Fitting an antibody to the RGS9 DEP domain

This site sets aromatic and aliphatic side chains among charged ones on a largely helical surface, so a binder must cover greasy patches without stranding polar groups. The target is the DEP domain of rat Regulator of G-protein signaling 9, and the binder is an antibody Fv. All structures here are computer predictions, and all outcomes are calculated from their interfaces rather than measured.

Target sequence: PETGVRMQNQRVLVTSVPHAMTGGDVLQWIIQRLWISNLEAQNLGNFIVKYGYIYPLQDPKNLVLKPDSSLYRFQT

Starting antibody: VH: EVQLVQSGAEVKKPGASVKVSCKASGYTSTFDFMHWVRQAPGQGLEWIGYIFLYDDRTTYRRKFQGRVTMTADTSTSTVYMELSSLRSEDTAVYYCAREDFLSFTGAFDYWGQGTLVTVSS VL: DVQVTQSPSSLSASVGDRVTITCRSSQSLLGSNGNNYVSWYLHKPGKAPQLLIYEASNRASGVPDRFSGSGSGTDFTLTISSLQPEDFATYYCQQDLRSPPTFGQGTKVEIK

Predicted structure:
Amino acid sequence: PETGVRMQNQRVLVTSVPHAMTGGDVLQWIIQRLWISNLEAQNLGNFIVKYGYIYPLQDPKNLVLKPDSSLYRFQT
Amino acid sequence: EVQLVQSGAEVKKPGASVKVSCKASGYTSTFDFMHWVRQAPGQGLEWIGYIFLYDDRTTYRRKFQGRVTMTADTSTSTVYMELSSLRSEDTAVYYCAREDFLSFTGAFDYWGQGTLVTVSS
Amino acid sequence: DVQVTQSPSSLSASVGDRVTITCRSSQSLLGSNGNNYVSWYLHKPGKAPQLLIYEASNRASGVPDRFSGSGSGTDFTLTISSLQPEDFATYYCQQDLRSPPTFGQGTKVEIK
């Protein structure tokens, strides 16, 4: 599954990227939906990225969920 | 696309248990929640709980805690809800409903056809 | 638990009418990411409920464009712009921001 391109950084700052969320938003989704600790949510988030369920757009070599404004694309 | 097919209607006596199945076909994911929701005659929809298919964790509404068990068999794409110590007020149509965790919406996008469980003496 | 209250409980309308159903939550349903965690379902007797709207305003796949959702925070609206014979059903709003997910009591729409 091919996702993520190095050019997305500029287009993201313009307000709209289909099927993308920040790493912080993904982490908050996990916590909200599962009612688990930050640590547990971080671990699940890292698993989700590592196995390609969501894809880092700005640093595709680093397969972790960063809990910041870094962008991740999910597939539907 | 996704279909959820539930087991057939059941008639039970008070004090018995019932186990309802929900088989999924079509596109499914390790990260699906399977929710169970019931509707008693003349009533609205009442959430019972879910099983999260990634790690089989369950969460049950407090009123059902101790009486409900949800399990999954990933080899057959089937989840089960078992409700024990049945009473007449447990008479309802029971639905399974899917939430795709990775859609990030929280919506129940596919529902089973429902299973009528009647509890009568 | 977060309470979700629908209004009206029932209504009668003619084919072609504009129908509006409201949903009011006891707590804000606006998540930290800016999305409202409200869904609307259509339920006909003997059938599975059907998702119509998710995140307050997005139509689910295959749902006709006469169905629309709006609102934010605590007040939400489902609108059917031109009622069709197949729209006779009970409609439910649902919050899923906070556990447990909770449903409104339902709004029965009857065709005159």

Numbering is sequential along each chain, not by an antibody scheme. Binder residues are marked heavy or light, and the parent sequence is the best design so far.

1. Q: Light S32 grazes target Q28, and light D96 grazes target Q32 and R33. What do light S32T and D96T do? A: The mutant scores level with the parent sequence, which stays. Both threonines remain marginal, and new contacts from heavy Y50 and T59 to target W35 bring no net benefit.

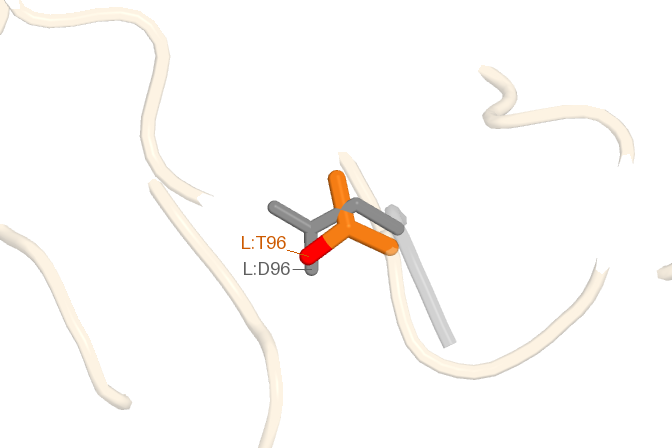
Light D96T, with the old side chain gray and the new one orange; target residues, blue in close-ups, are too distant to appear here. Each close-up shows one of several predicted models, with close polar atoms joined by dashes; only those that persist from model to model count as bonds in the text.

2. Q: Heavy E99 forms a salt bridge with target R33, while heavy T58 and light L30 have no steady partner. How do heavy T58R, heavy E99D and light L30S fare? A: The mutant scores below the parent sequence and is dropped. The shorter acid keeps the bridge, and the other mutated positions still lack partners. Heavy F104 gains hydrogen bonding to target T3, but light-chain packing on target D25 and W35 disappears. Those losses may matter, though no single mutation can be blamed.

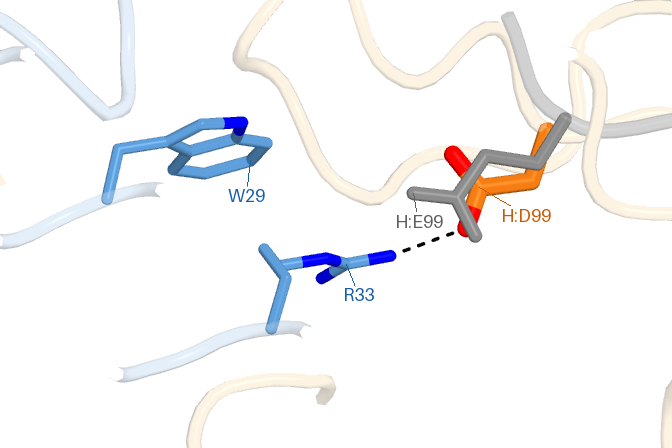
Heavy E99D beside target W29 and R33.

3. Q: Light S99 rests against target W35. What follows from light S99A? A: Predicted binding is about the same, and the parent sequence stands. Alanine keeps the contact, suggesting that the hydroxyl adds little here.

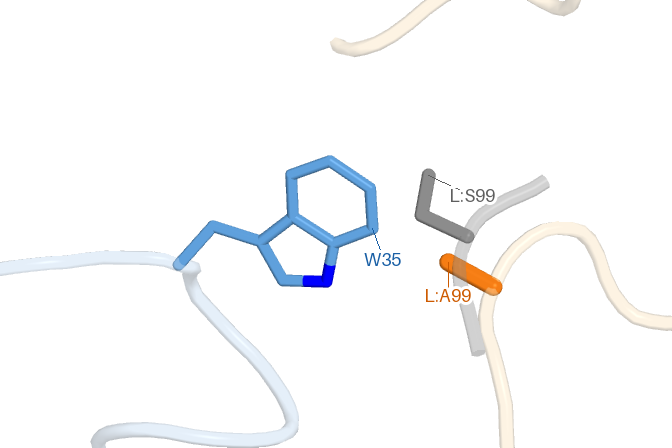
Light S99A beside target W35.

4. Q: Heavy Y54 lies against target L44 and F47. How does heavy Y54F compare? A: It is slightly superior by the score and is carried forward. Phenylalanine touches the same residues, so the contacts do not explain the gain. The tyrosine hydroxyl may have paid a small cost for shedding water.

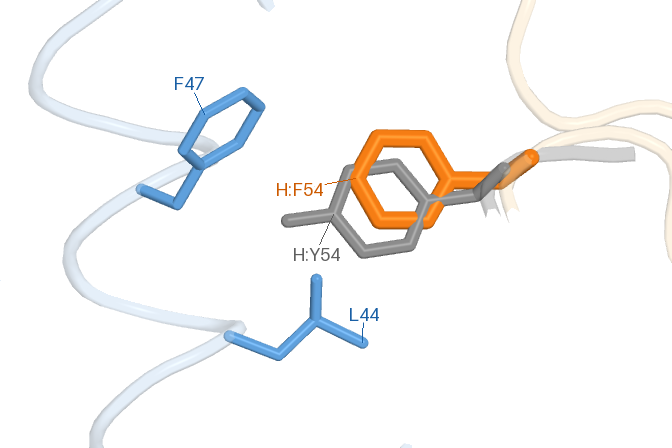
Heavy Y54F with target L44 and F47.

5. Q: Neither light G31 nor light P100 touches the target steadily. What happens with light G31R and P100L? A: The mutant is predicted to bind more tightly and becomes the parent sequence. Light R31 lies against target W29, and light L100 against target W35. Hydrogen bonds also form from light Y37 to target Q32 and from the light R98 backbone to target W35. Covering the tryptophans plausibly helps, but the credit cannot be divided between the mutations.

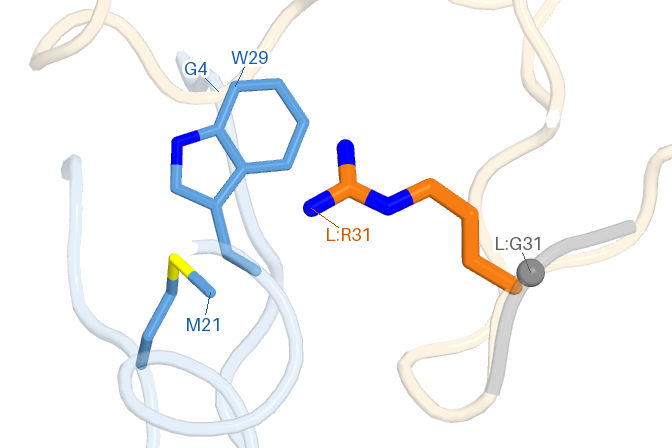
Light G31R with target G4, M21 and W29.

6. Q: Light S32 now hydrogen-bonds to target D25. What does light S32T do alone? A: The score hardly moves, and the mutation is not kept. Threonine only brushes target D25, while light R31 trades packing on target W29 for a hydrogen bond to target Q32. Such gains and losses may cancel.

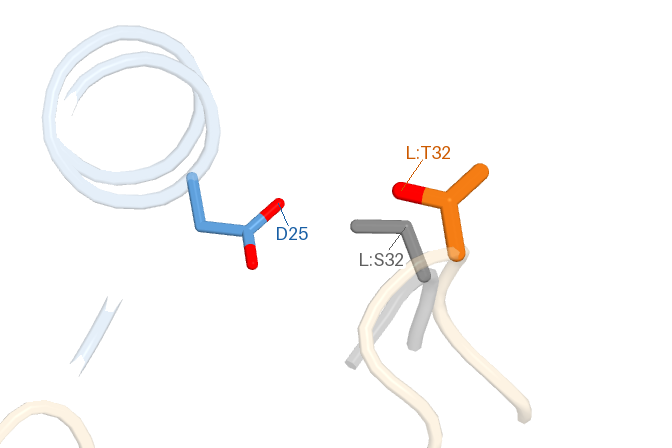
Light S32T beside target D25.

7. Q: Light N33 skims target G4 and D25, and light N35 skims target G4 and V5. What about light N33S and N35K? A: By the model, binding is about as likely as before, so the parent sequence stays. The serine settles against target D25, and the lysine just reaches target M21. These peripheral positions seem tolerant.

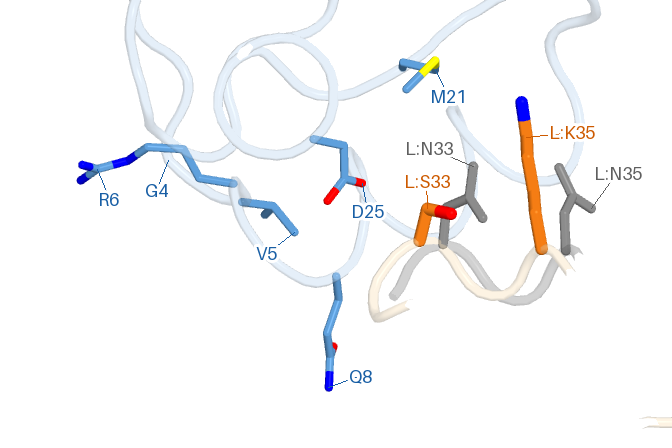
Light N33S and N35K with target G4, V5, R6, Q8, M21 and D25.

8. Q: Light D96 now holds target R33 through a salt bridge and a backbone hydrogen bond. How does light D96T fare? A: It roughly ties with the parent sequence and is set aside. The bridge goes but the backbone bond remains. This charge may be dispensable because heavy E99 also pairs with target R33.

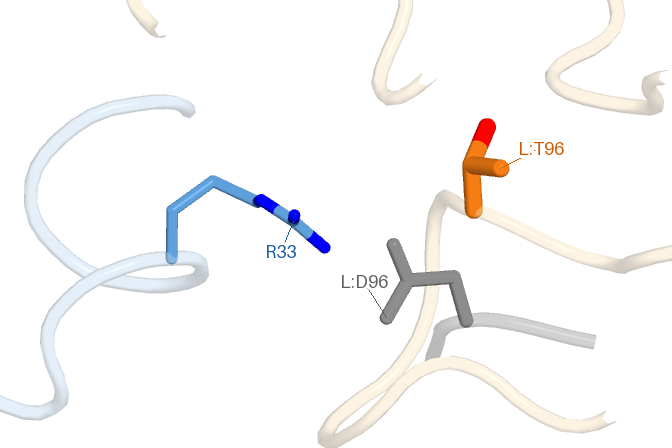
Light D96T beside target R33.

9. Q: Heavy F31 sits against target F47, I48 and Y53. What is the effect of heavy F31N? A: The mutant is predicted to bind far more weakly and is discarded. Asparagine retains only target Y53, and heavy F101 loses target L34. A small polar amide probably cannot replace a ring on this hydrophobic patch.

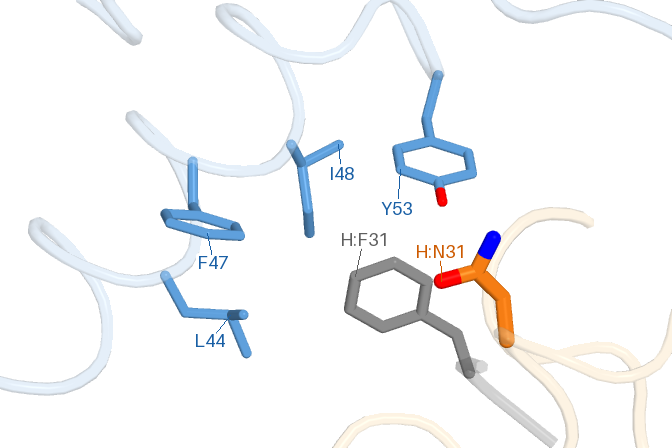
Heavy F31N with target L44, F47, I48 and Y53.

10. Q: Heavy F31 covers that same patch, heavy R57 brushes target L34 and I36, and light N33 brushes target G4 and D25. What do heavy F31M, heavy R57L and light N33Y yield? A: The mutant scores far below the parent sequence, which is retained. The pose shifts, with methionine touching only target F47, leucine finding no steady partner, and tyrosine meeting target M21 and D25. Heavy F101 loses its backbone hydrogen bond to target W29. Poorer coverage of the patch may contribute, but the mutations are not tested separately.

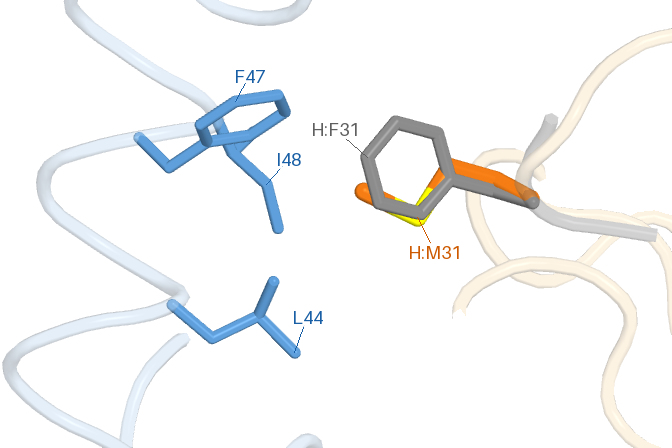
Heavy F31M with target L44, F47 and I48, the old binder laid onto the new pose.

11. Q: Heavy F101 contacts target W29, I30, R33 and L34, its backbone hydrogen-bonding to that tryptophan, while light N33 grazes target G4 and D25. How do heavy F101L and light N33S compare? A: The mutant is more likely to bind, by the model, and both mutations are kept. Leucine preserves the backbone bond and the packing on target W29 and R33, and serine just reaches target R6. Heavy T30 gains packing and a hydrogen bond with target Y53. A smaller side chain may let the loops settle differently, although neither mutation is isolated.

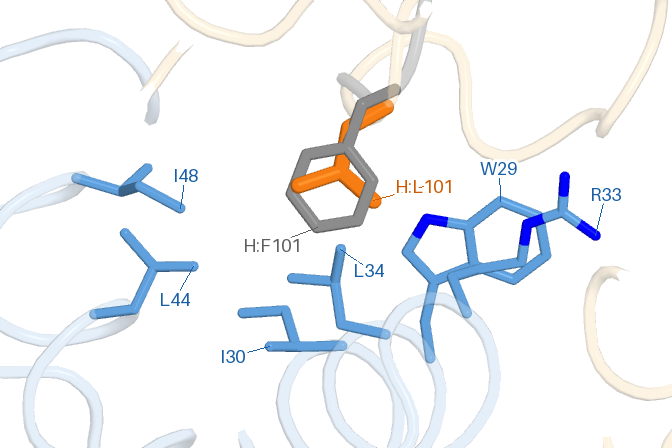
Heavy F101L with target W29, I30, R33, L34, L44 and I48.

12. Q: Heavy F52 leans on target L34. What does heavy F52V do? A: It is inferior by the score and is dropped. Valine still reaches target L34, but heavy T30 loses target Y53 and heavy F31 loses target L44. The larger ring may help seat the neighboring loop.

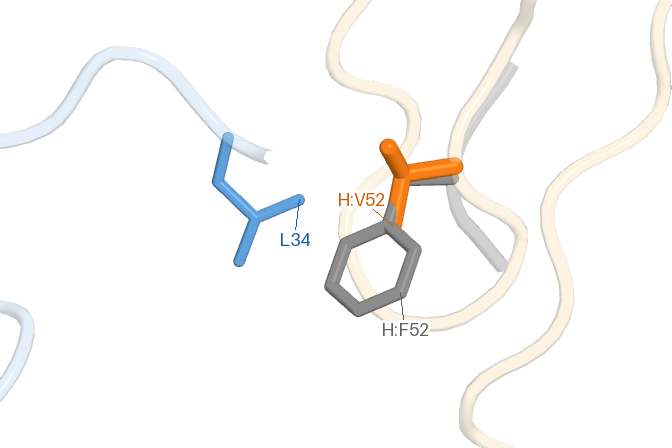
Heavy F52V beside target L34.

13. Q: Heavy F54 contacts target L44 and F47, light R31 contacts target W29, and light R98 meets target W35 through packing and a backbone hydrogen bond. What comes of heavy F54G, light R31G and light R98S? A: Predicted binding is little changed, and the parent sequence stays. The glycines have no steady partners, and serine only skims target Q32 and W35. New packing, including heavy F33 on target R33 and heavy F104 on target I54, may compensate.

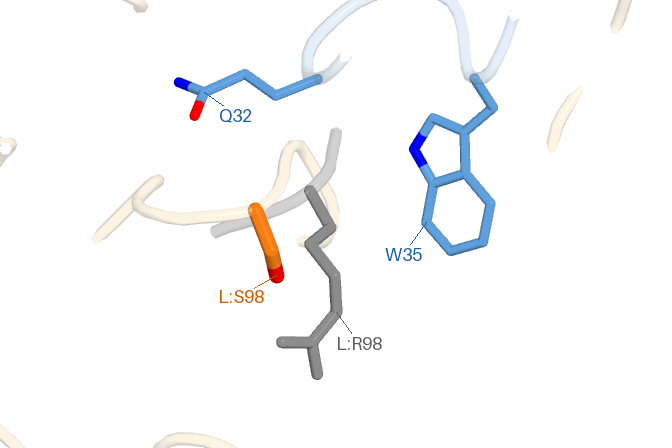
Light R98S with target Q32 and W35.

14. Q: Heavy F31 now touches target L44, F47, I48 and Y53, and heavy F54 shares target L44 and F47. How do heavy F31L and F54R fare? A: The mutant scores about even and is not adopted. Leucine holds target I48 and Y53, while arginine lies against target L44 and F47, perhaps through its hydrocarbon stem. Together they seem to keep the patch covered.

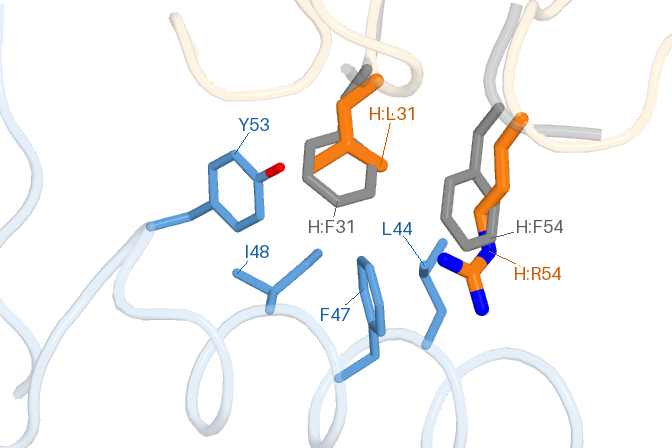
Heavy F31L and F54R with target L44, F47, I48 and Y53.

15. Q: Heavy F31 spans the same patch, and light S99 now packs and hydrogen-bonds with target R33. What happens with heavy F31V and light S99Y? A: Binding is less likely, by the model, so neither is kept. The pose shifts, valine retains only target Y53, and tyrosine lies on target W35 instead of R33. Heavy L102 also loses target I48. Valine may be too short, though the bulky tyrosine could share the blame.

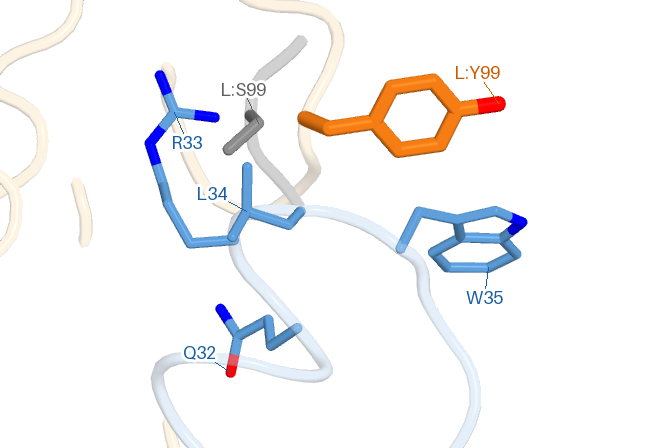
Light S99Y with target Q32, R33, L34 and W35.

16. Q: Heavy G106 grazes target W29 and R33, and light D96 has its salt bridge and backbone bond to target R33. What do heavy G106I and light D96E bring? A: The score is essentially unchanged, and the parent sequence holds. Isoleucine presses on target W29 and R33, while glutamate keeps the bridge without the backbone bond. Losses elsewhere, including heavy F31 on target F47, may offset the added packing.

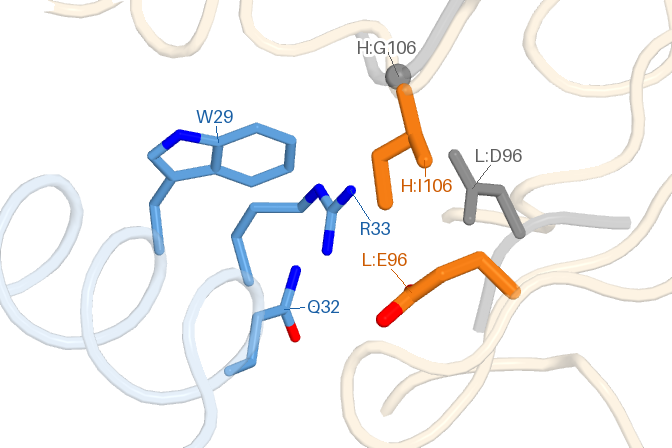
Heavy G106I and light D96E with target W29, Q32 and R33.

17. Q: Light N35 has no steady partner, while light R98 and S99 pack and hydrogen-bond with target W35 and R33, respectively. How do light N35K, R98Q and S99A compare? A: The mutant scores slightly above the parent sequence and replaces it. Lysine finds no partner, glutamine keeps the backbone bond to target W35, and alanine touches target R33 without hydrogen bonding. Heavy F33, heavy R57 and light L100 gain packing on target R33, L34 and W35, respectively, which may explain the small joint benefit.

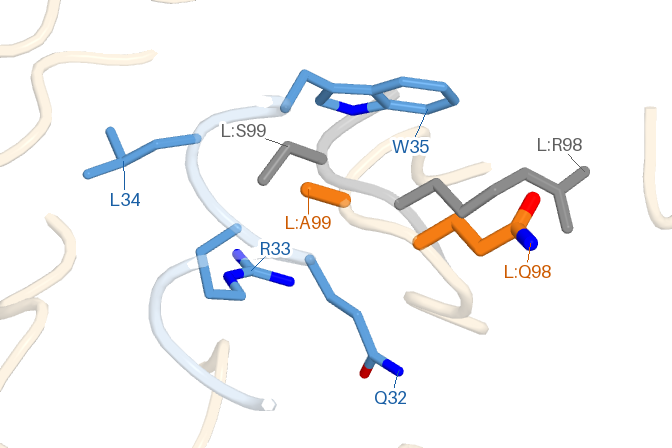
Light S99A and R98Q with target Q32, R33, L34 and W35.

This last mutant is the best overall, scoring far above the start with a confidently predicted interface. It carries heavy Y54F and F101L, plus light G31R, N33S, N35K, R98Q, S99A and P100L.

Final antibody: VH: EVQLVQSGAEVKKPGASVKVSCKASGYTSTFDFMHWVRQAPGQGLEWIGYIFLFDDRTTYRRKFQGRVTMTADTSTSTVYMELSSLRSEDTAVYYCAREDLLSFTGAFDYWGQGTLVTVSS VL: DVQVTQSPSSLSASVGDRVTITCRSSQSLLRSSGKNYVSWYLHKPGKAPQLLIYEASNRASGVPDRFSGSGSGTDFTLTISSLQPEDFATYYCQQDLQALPTFGQGTKVEIK

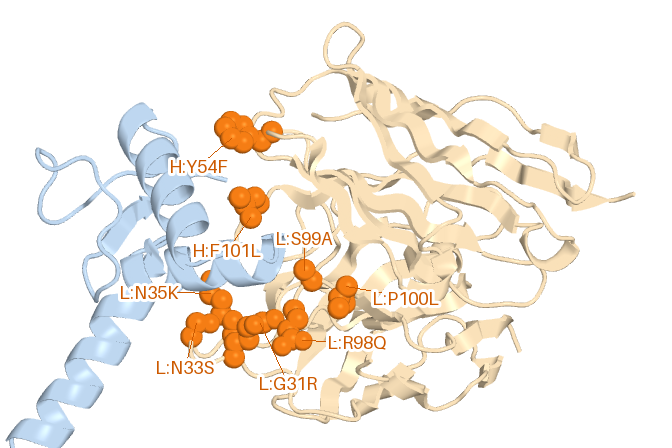
The final complex, with the target pale blue, the binder pale orange and side chains that differ from the start as orange spheres.

The predictions favor a large hydrophobic side chain at heavy 31, covering target L44, F47, I48 and Y53. Phenylalanine serves, and leucine is tolerated alongside heavy R54. They prefer phenylalanine to valine at heavy 52, against target L34, and accept leucine at heavy 101, whose backbone bonds to target W29. Heavy L102 on target I48 and Y53, and heavy F104 on target M21, V26, W29 and F74, extend the nonpolar cover, though neither is tested by mutation.

Around target R33, the favored design places acids at heavy 99 and light 96, although the latter charge appears optional. Arginine at light 31 and leucine at light 100 are favored as a pair, ending up at target Q32 and W35. Heavy 54 and light 32 look more forgiving. The predictions argue against a small polar residue at heavy 31 and, less certainly, against methionine or valine there, both of which appear in lower-scoring combinations that shift the pose.